The chain of this target ends in an isoleucine, and that last residue is the most distinctive feature of the binding site: a greasy side chain at the very tip, within reach of two different helices of the binder. The target is a DUF5619 domain-containing protein from an unclassified member of the Chloroflexota. The binder is a minibinder of 78 residues with three helices.

Target: MKTLRLCLGEDIQFHEAQNIANAEAAKYLTDPMVLSWLNRKTGRHSPDVDCCREEGKEAWEIYAESRGGTLRVEMASQYVFIFREGLGNQTI

Starting binder: MSLFAQTTIRNIRLRANDVLQAVERGDERDVELTIKVIYQHINGPEELRNDEEFQRRAEEIVRELYRLIAERRAALAQ

Modelled complex:
Amino acid sequence: MKTLRLCLGEDIQFHEAQNIANAEAAKYLTDPMVLSWLNRKTGRHSPDVDCCREEGKEAWEIYAESRGGTLRVEMASQYVFIFREGLGNQTI
Amino acid sequence: MSLFAQTTIRNIRLRANDVLQAVERGDERDVELTIKVIYQHINGPEELRNDEEFQRRAEEIVRELYRLIAERRAALAQ
Repeated sequence: MKTLRLCLGEDIQFHEAQNIANAEAAKYLTDPMVLSWLNRKTGRHSPDVDCCREEGKEAWEIYAESRGGTLRVEMASQYVFIFREGLGNQTI
Repeated sequence: MSLFAQTTIRNIRLRANDVLQAVERGDERDVELTIKVIYQHINGPEELRNDEEFQRRAEEIVRELYRLIAERRAALAQ
């Protein structure tokens, strides 16, 4: 999985982090689809599942990988987002 | 709507497509999990909970999703 590491010097809010991560992902994906994320400051993650751990991987990481996650955006000690390409797969 | 809300609407639609694909393959655990993720996107952020336009659009997507789930399940049972 490709990893982008952003060094943001200031504490940022989740909605700002998602906007920044999506903008960075758009440099590599036509329609970035966020699959999972971790808020390192709070320990909260999406999806909110706690099943199926592997050595060195958390459930939210395994979830994204199993669903075609290809791009990871890390914001130092604050946030991690995992994306998939969303182009060409829209019914609704 | 804000950029954050617009991006979230787009993500919810893509997730809804994942739900329908899970229904077709009979993966009921994934259906439940992915629907839960959709609701986390809708109800988690305070900014979005207070955005009436976002909530209306999100509700429309969820209503259409449940309608399509029911139709797909009925077709599979035949």

In the starting model, the target's I92 touches the binder's L20 on helix 1 and L65 and L68 on helix 3. Helix 1 does much of the remaining work. Its L3, F4 and T7 meet the target's helical residues N19, H15, Q18 and N22, while N11, L14 and R15 run along the strand around M33 and V34. Helix 2 adds L33 and V37, near the target's Y63 and P47. Salt bridges join the binder's R10, D18 and D30 to the target's D31, R84 and R67.

Structures and outcomes here are all model predictions, so experiments might show something different. Each round below tests its mutations on the running best, which at first is the starting design.

## Round 1: L3F + Q40P

For this binder, L3F + Q40P was predicted to hinder binding, and by a wide margin, so the start remained the running best. On helix 1, L3 had rested against the target's N19; on helix 2, Q40 had hydrogen-bonded to S46. The model gave no trustworthy pose for the pair. Proline tends to disrupt helices, which may have contributed, but nothing here separates the two mutations.

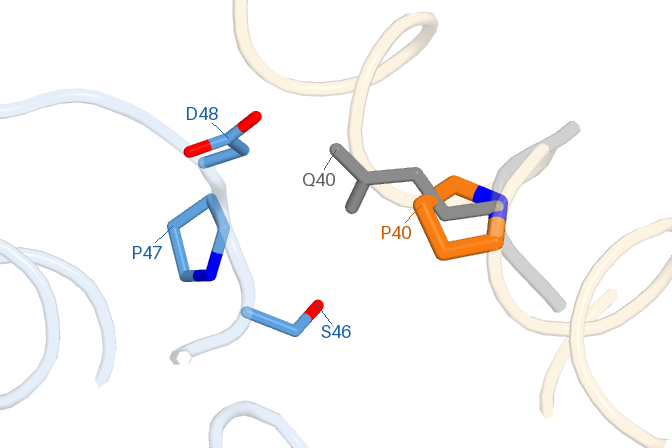
Close-up of Q40P, with the old side chain in gray, the new one in orange and the target's S46, P47 and D48 in blue. Throughout, dashed lines are the polar contacts of just the one model drawn; some don't hold up in repeat predictions, and the text doesn't count them.

## Round 2: Q40H

With Q40H in place, the target was predicted to be engaged about as well as by the running best, which was kept. Histidine gave up the helix 2 glutamine's hydrogen bond to the target's S46 and only brushed D48. That bond was probably worth little.

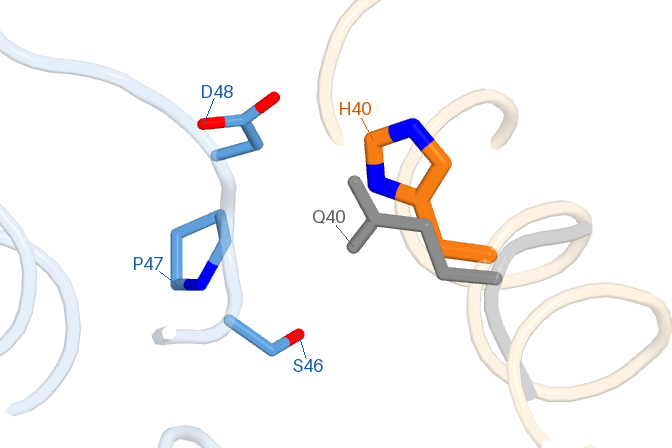
Close-up of Q40H with the target's S46, P47 and D48.

## Round 3: F4L

Per the run, F4L appeared to compromise binding severely, and it was not carried forward. F4 sits near the start of helix 1, where its ring lay against the target's H15 and Q18. With leucine the model no longer produced a reliable pose. Leucine is smaller and has no aromatic ring, so it may fill this spot poorly.

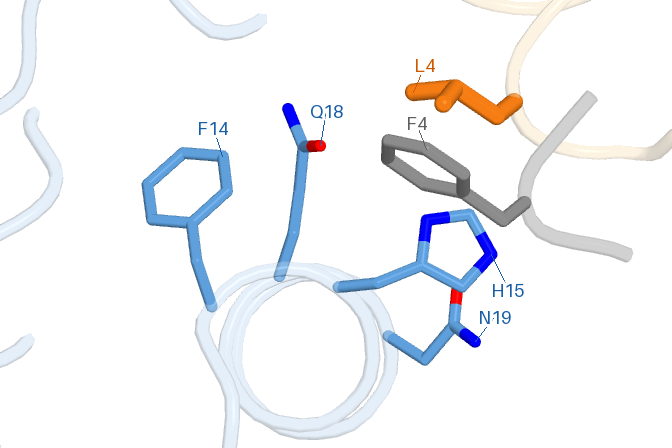
Close-up of F4L with the target's F14, H15, Q18 and N19.

## Round 4: L65R

The L65R variant came with a predicted loss of affinity, and the running best stood. On helix 3, L65 had been in contact with the target's I92; arginine held no lasting contact with the target. L20 also lost I92, and hydrogen bonds from N11 and N17 to the target's backbone disappeared. A charged side chain is a poor partner for isoleucine, which may explain the loss.

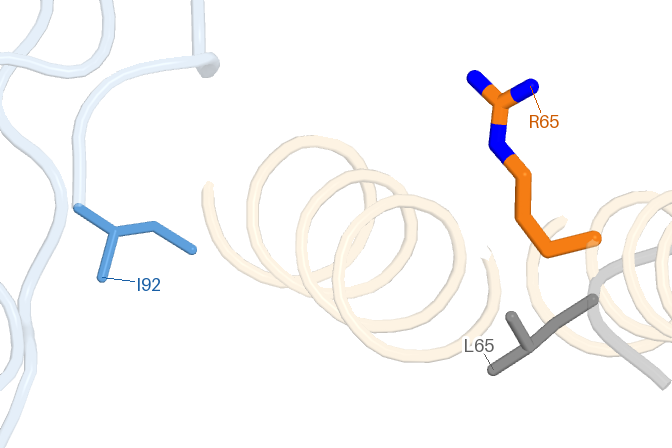
Close-up of L65R with the target's I92.

## Round 5: Q21N

Q21N yielded a binder predicted to grip the target just as firmly as the running best, near enough, and the running best was retained. Q21, on helix 1, had hydrogen-bonded to the target's N89. The shorter asparagine made no stable contact, which suggests that this bond contributed little.

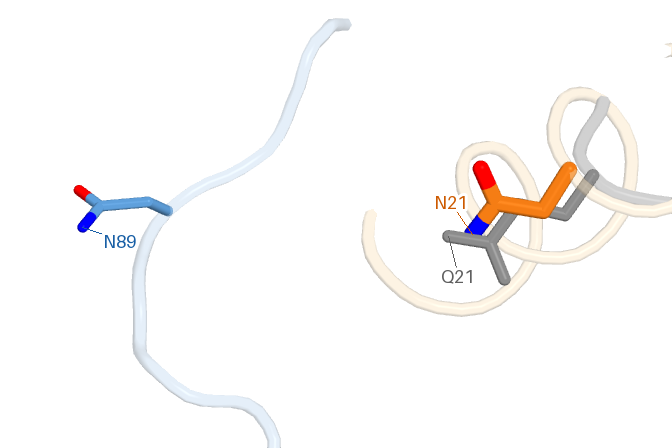
Close-up of Q21N with the target's N89.

## Round 6: L68M

A like-for-like hydrophobic swap on helix 3, L68M was predicted to leave binding to the target about as it was, so the running best did not change. Methionine stayed against the target's I92, as leucine had. Nearby, N17 exchanged hydrogen bonds to the backbone of T91 and I92 for one to N89. Keeping a greasy side chain beside I92 probably accounts for the small effect.

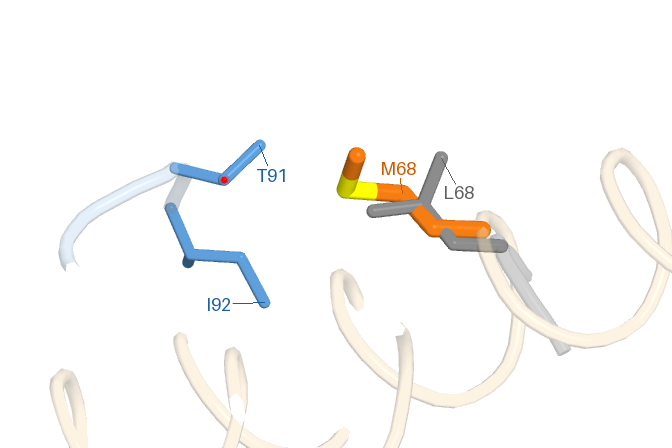
Close-up of L68M with the target's T91 and I92.

## Round 7: L14E + L33N

For this binder, L14E + L33N was predicted to hinder binding badly, and neither mutation was kept. L14, on helix 1, had nestled against the target's M33 and G86; L33, on helix 2, had covered V49 and Y63. No dependable pose came back. Glutamate would put a negative charge near the target's D31, and asparagine would put a polar group against Y63. Either could be to blame, and the round cannot say which.

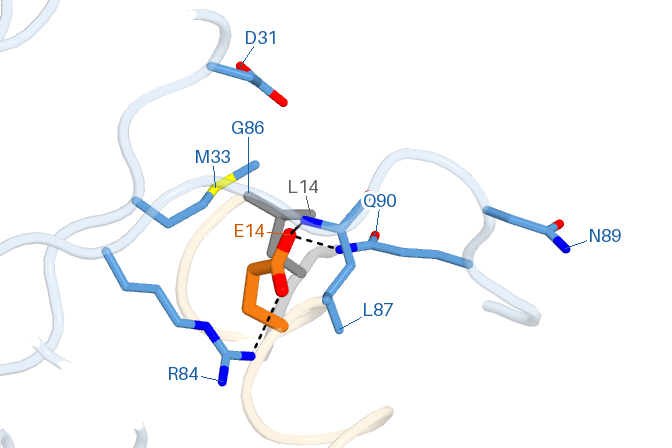
Close-up of L14E with the target's D31, M33, R84, G86, L87, N89 and Q90.

## Round 8: L14H

With L14H in place, the target was predicted to be engaged better than by the running best, and the histidine variant took over that role. H14 kept leucine's contacts with the target's M33 and G86, and added hydrogen bonds to D31, Q90 and the backbone of G86. A side chain that is both aromatic and polar may suit this mixed surface.

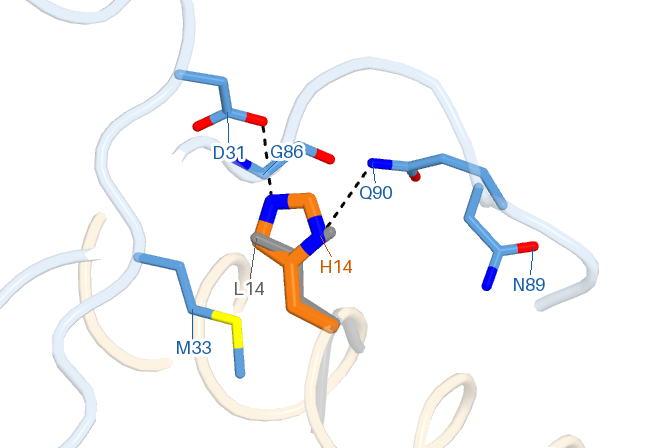
Close-up of L14H with the target's D31, M33, G86, N89 and Q90.

## Round 9: N11M

Per the run, N11M appeared to compromise binding heavily, and the design with H14 stayed in front. N11, in the middle of helix 1, had hydrogen-bonded to the backbone of the target's V34. Methionine still touched V34 but without that bond, and F4 lost its contact with Q18. A long hydrophobic side chain seems a poor fit at this position.

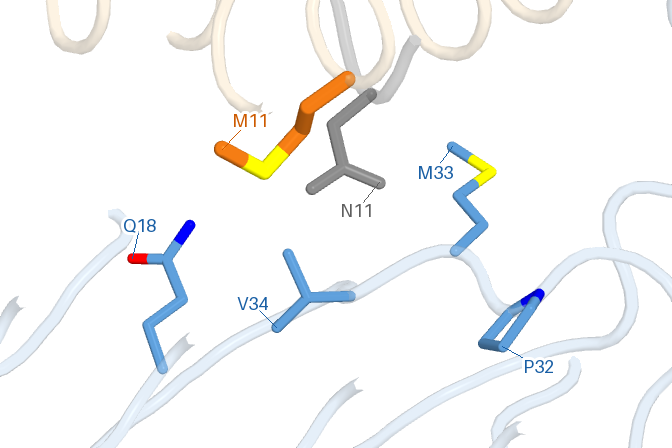
Close-up of N11M with the target's Q18, P32, M33 and V34.

## Round 10: Q21R + Q55H

The Q21R + Q55H variant came with a predicted gain in affinity, and both mutations were carried forward. By now neither glutamine, Q21 on helix 1 or Q55 on helix 3, had a lasting contact with the target. R21 ended up near the target's R84, a like charge that should not help, and H55 touched nothing steadily. Elsewhere, the binder's E47 gained contact with H15, including a hydrogen bond. The new contacts do not show which mutation mattered.

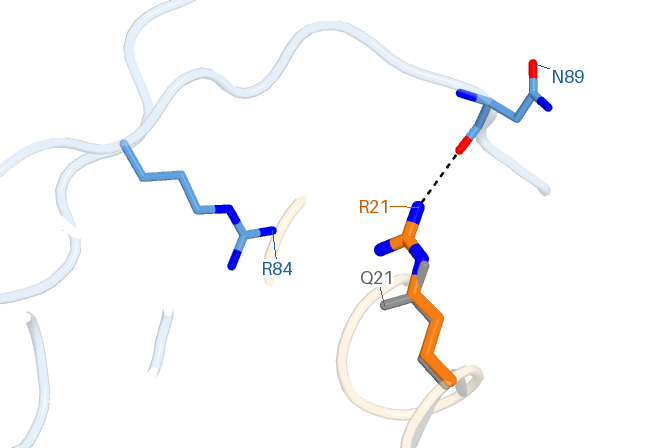
Close-up of Q21R with the target's R84 and N89.

## Round 11: N11S + E47V

N11S + E47V yielded a binder predicted to hold the target about as firmly as the running best, which was kept. Serine lost N11's hydrogen bond to the backbone of V34 and only grazed M33 and V34. In the loop after helix 2, V47 still lay against the target's H15 but without glutamate's hydrogen bond. Serine is small and polar, which may make it easier to accept at position 11, though the two effects could also have offset each other.

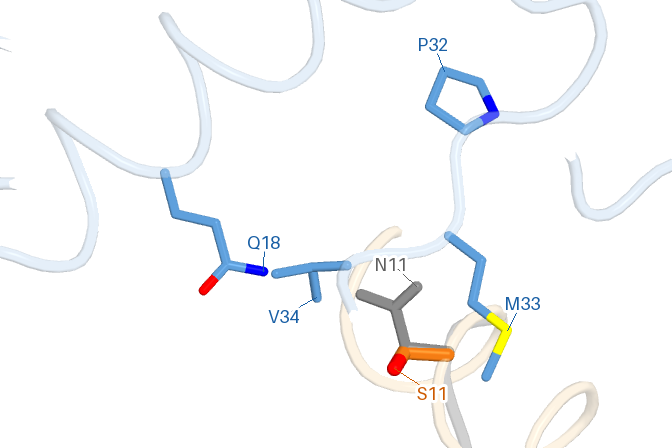
Close-up of N11S with the target's Q18, P32, M33 and V34.

## Round 12: I61V

A slight trim on helix 3, I61V was predicted to leave binding to the target much as it was, and the running best held. Both side chains made only marginal contact with the target's I92. L33 lost its contact with V49, with no clear penalty. Valine is nearly as greasy as isoleucine, so a small effect is unsurprising.

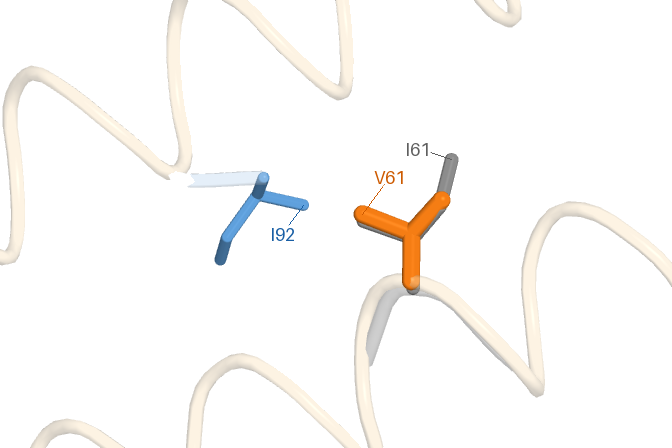
Close-up of I61V with the target's I92.

## Round 13: R15N

For this binder, R15N was predicted to help binding, and it became part of the running best. That is surprising on contacts alone. On helix 1, R15 had touched the target's M33 and L35 and hydrogen-bonded to Y63 and to the backbone of V34 and L35. N15 merely skimmed M33 and Y63, while V37 gained contact with Y63. The contacts do not explain the improvement.

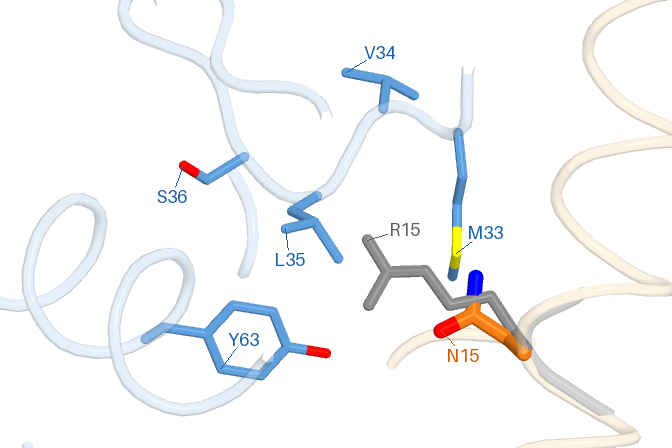
Close-up of R15N with the target's M33, V34, L35, S36 and Y63.

## Round 14: E64M + R72L

With E64M + R72L in place, the target was predicted to be engaged about as well as by the running best, and neither mutation was adopted. Both sit on helix 3. M64 stayed against the target's I92, as E64 had, while L72 lost arginine's hydrogen bond to T91. H14 also lost its bond to Q90. These polar contacts may matter little, or M64 may have compensated.

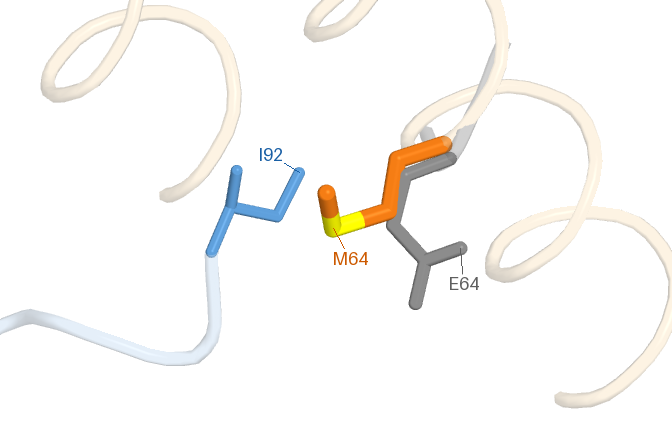
Close-up of E64M with the target's I92.

## Round 15: N11L

Per the run, N11L appeared to compromise binding, and the asparagine was kept. Leucine reached the target's M33 as well as V34, but gave up the hydrogen bond to V34's backbone. F4 also lost its contact with F14. As with methionine, extra hydrophobic contact did not make up for the change, perhaps because this spot prefers a polar side chain.

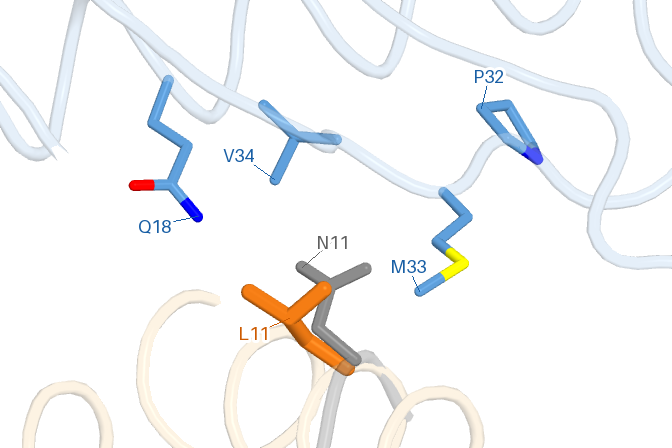
Close-up of N11L with the target's Q18, P32, M33 and V34.

## Round 16: Q40R

The Q40R variant came out at rough parity in predicted affinity, leaving the running best in place. Q40 now touched the target's D48 and hydrogen-bonded to its backbone; arginine bonded to the backbone of H45 instead. L33 and V37 both lost contact with Y63. One backbone hydrogen bond may simply have stood in for another.

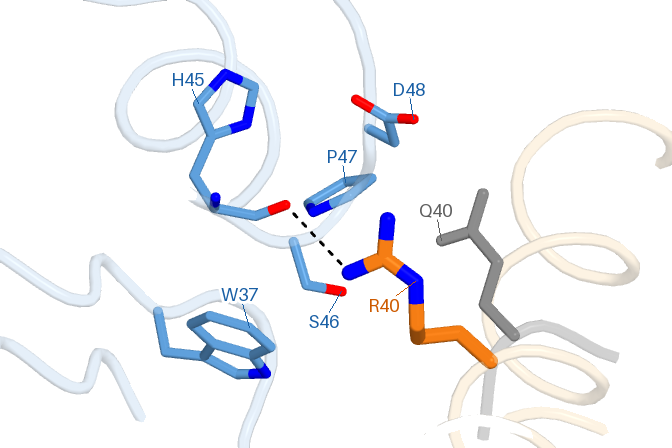
Close-up of Q40R with the target's W37, H45, S46, P47 and D48.

## Round 17: L65W

L65W yielded a binder predicted to grip the target less firmly than the running best, so leucine stayed. Tryptophan lost the helix 3 contact with the target's I92. H14 and R21 gained hydrogen bonds to N89, while bonds from H14 to Q90 and from R72 to T91 were lost. Tryptophan is greasy but much larger, and its bulk may not fit here.

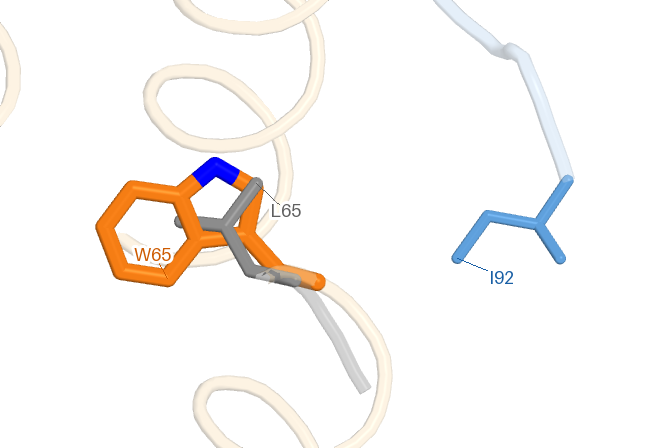
Close-up of L65W with the target's I92.

## Round 18: N17Y

A much bulkier side chain on helix 1, N17Y was predicted to weaken binding to the target, and it was dropped. N17 had touched the target's Q90 and hydrogen-bonded to the backbone of T91 and I92. Y17 met N89 instead and made neither bond. H14 shifted its hydrogen bond from Q90 to N89, and R72 lost T91. Tyrosine is probably too large to take asparagine's place.

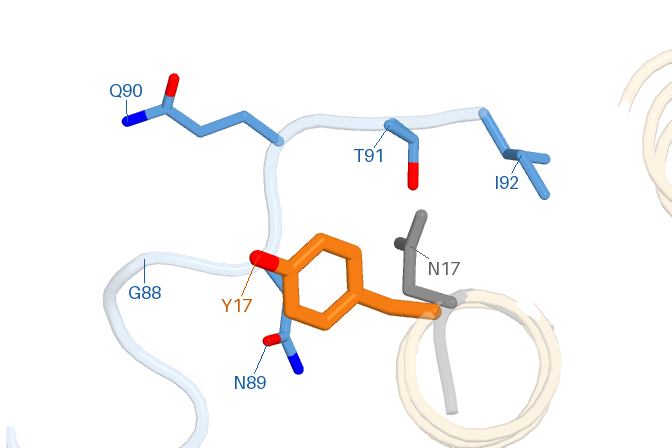
Close-up of N17Y with the target's G88, N89, Q90, T91 and I92.

## Round 19: H14V + L65V

For this binder, H14V + L65V was predicted to hinder binding severely, and the running best survived. H14 had hydrogen-bonded to the target's D31 and Q90 and rested against M33 and G86; L65 had covered I92. The model returned no pose to rely on. Valine cannot form histidine's side-chain hydrogen bonds, and it is shorter than leucine, but the two losses cannot be told apart.

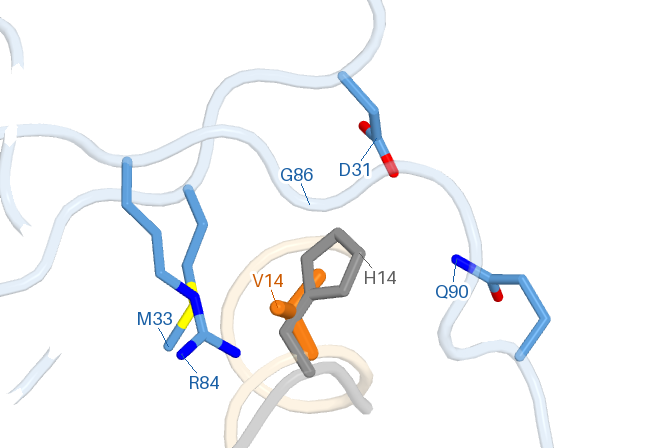
Close-up of H14V with the target's D31, M33, R84, G86 and Q90.

## Where the design ended up

The overall best carries L14H, Q21R, Q55H and R15N, and is predicted to bind far better than the start.

Final binder: MSLFAQTTIRNIRHNANDVLRAVERGDERDVELTIKVIYQHINGPEELRNDEEFHRRAEEIVRELYRLIAERRAALAQ

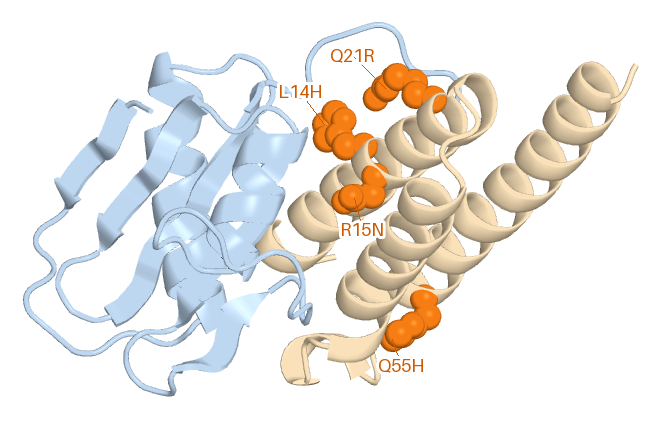
The whole final complex, with the target in pale blue, the binder in pale orange and the side chains that differ from the start as orange spheres.

## What this target wants from a binder

The predictions favor a greasy patch around the target's I92. Leucine at position 65 suits it better than arginine or tryptophan, while position 68 accepts leucine or methionine. At position 4, phenylalanine is strongly preferred to leucine against the target's H15 and Q18.

Along the rest of helix 1, they favor polar side chains of modest size. Asparagine at 11 can bond to V34's backbone, and methionine and leucine both did worse there. Serine seems tolerable, though it was tested only alongside E47V. Asparagine at 17 is preferred to tyrosine beside T91 and I92. Histidine at 14 is the clearest single gain, combining hydrogen bonds with contact to M33 and G86. Glutamate and valine there appeared only in poor pairs, so their own effects remain unknown.

Some positions are forgiving. Position 40 accepts histidine or arginine, while proline is a risk that was never tested alone. Asparagine at 15 is favored over arginine for reasons the contacts do not reveal, and the benefit of Q21R + Q55H belongs to the pair. The salt bridges from R10, D18 and D30 were never varied, so keeping them is sensible but untested. Above all, the predictions warn against putting charge or excess bulk beside I92, and against judging a mutation by its number of contacts alone.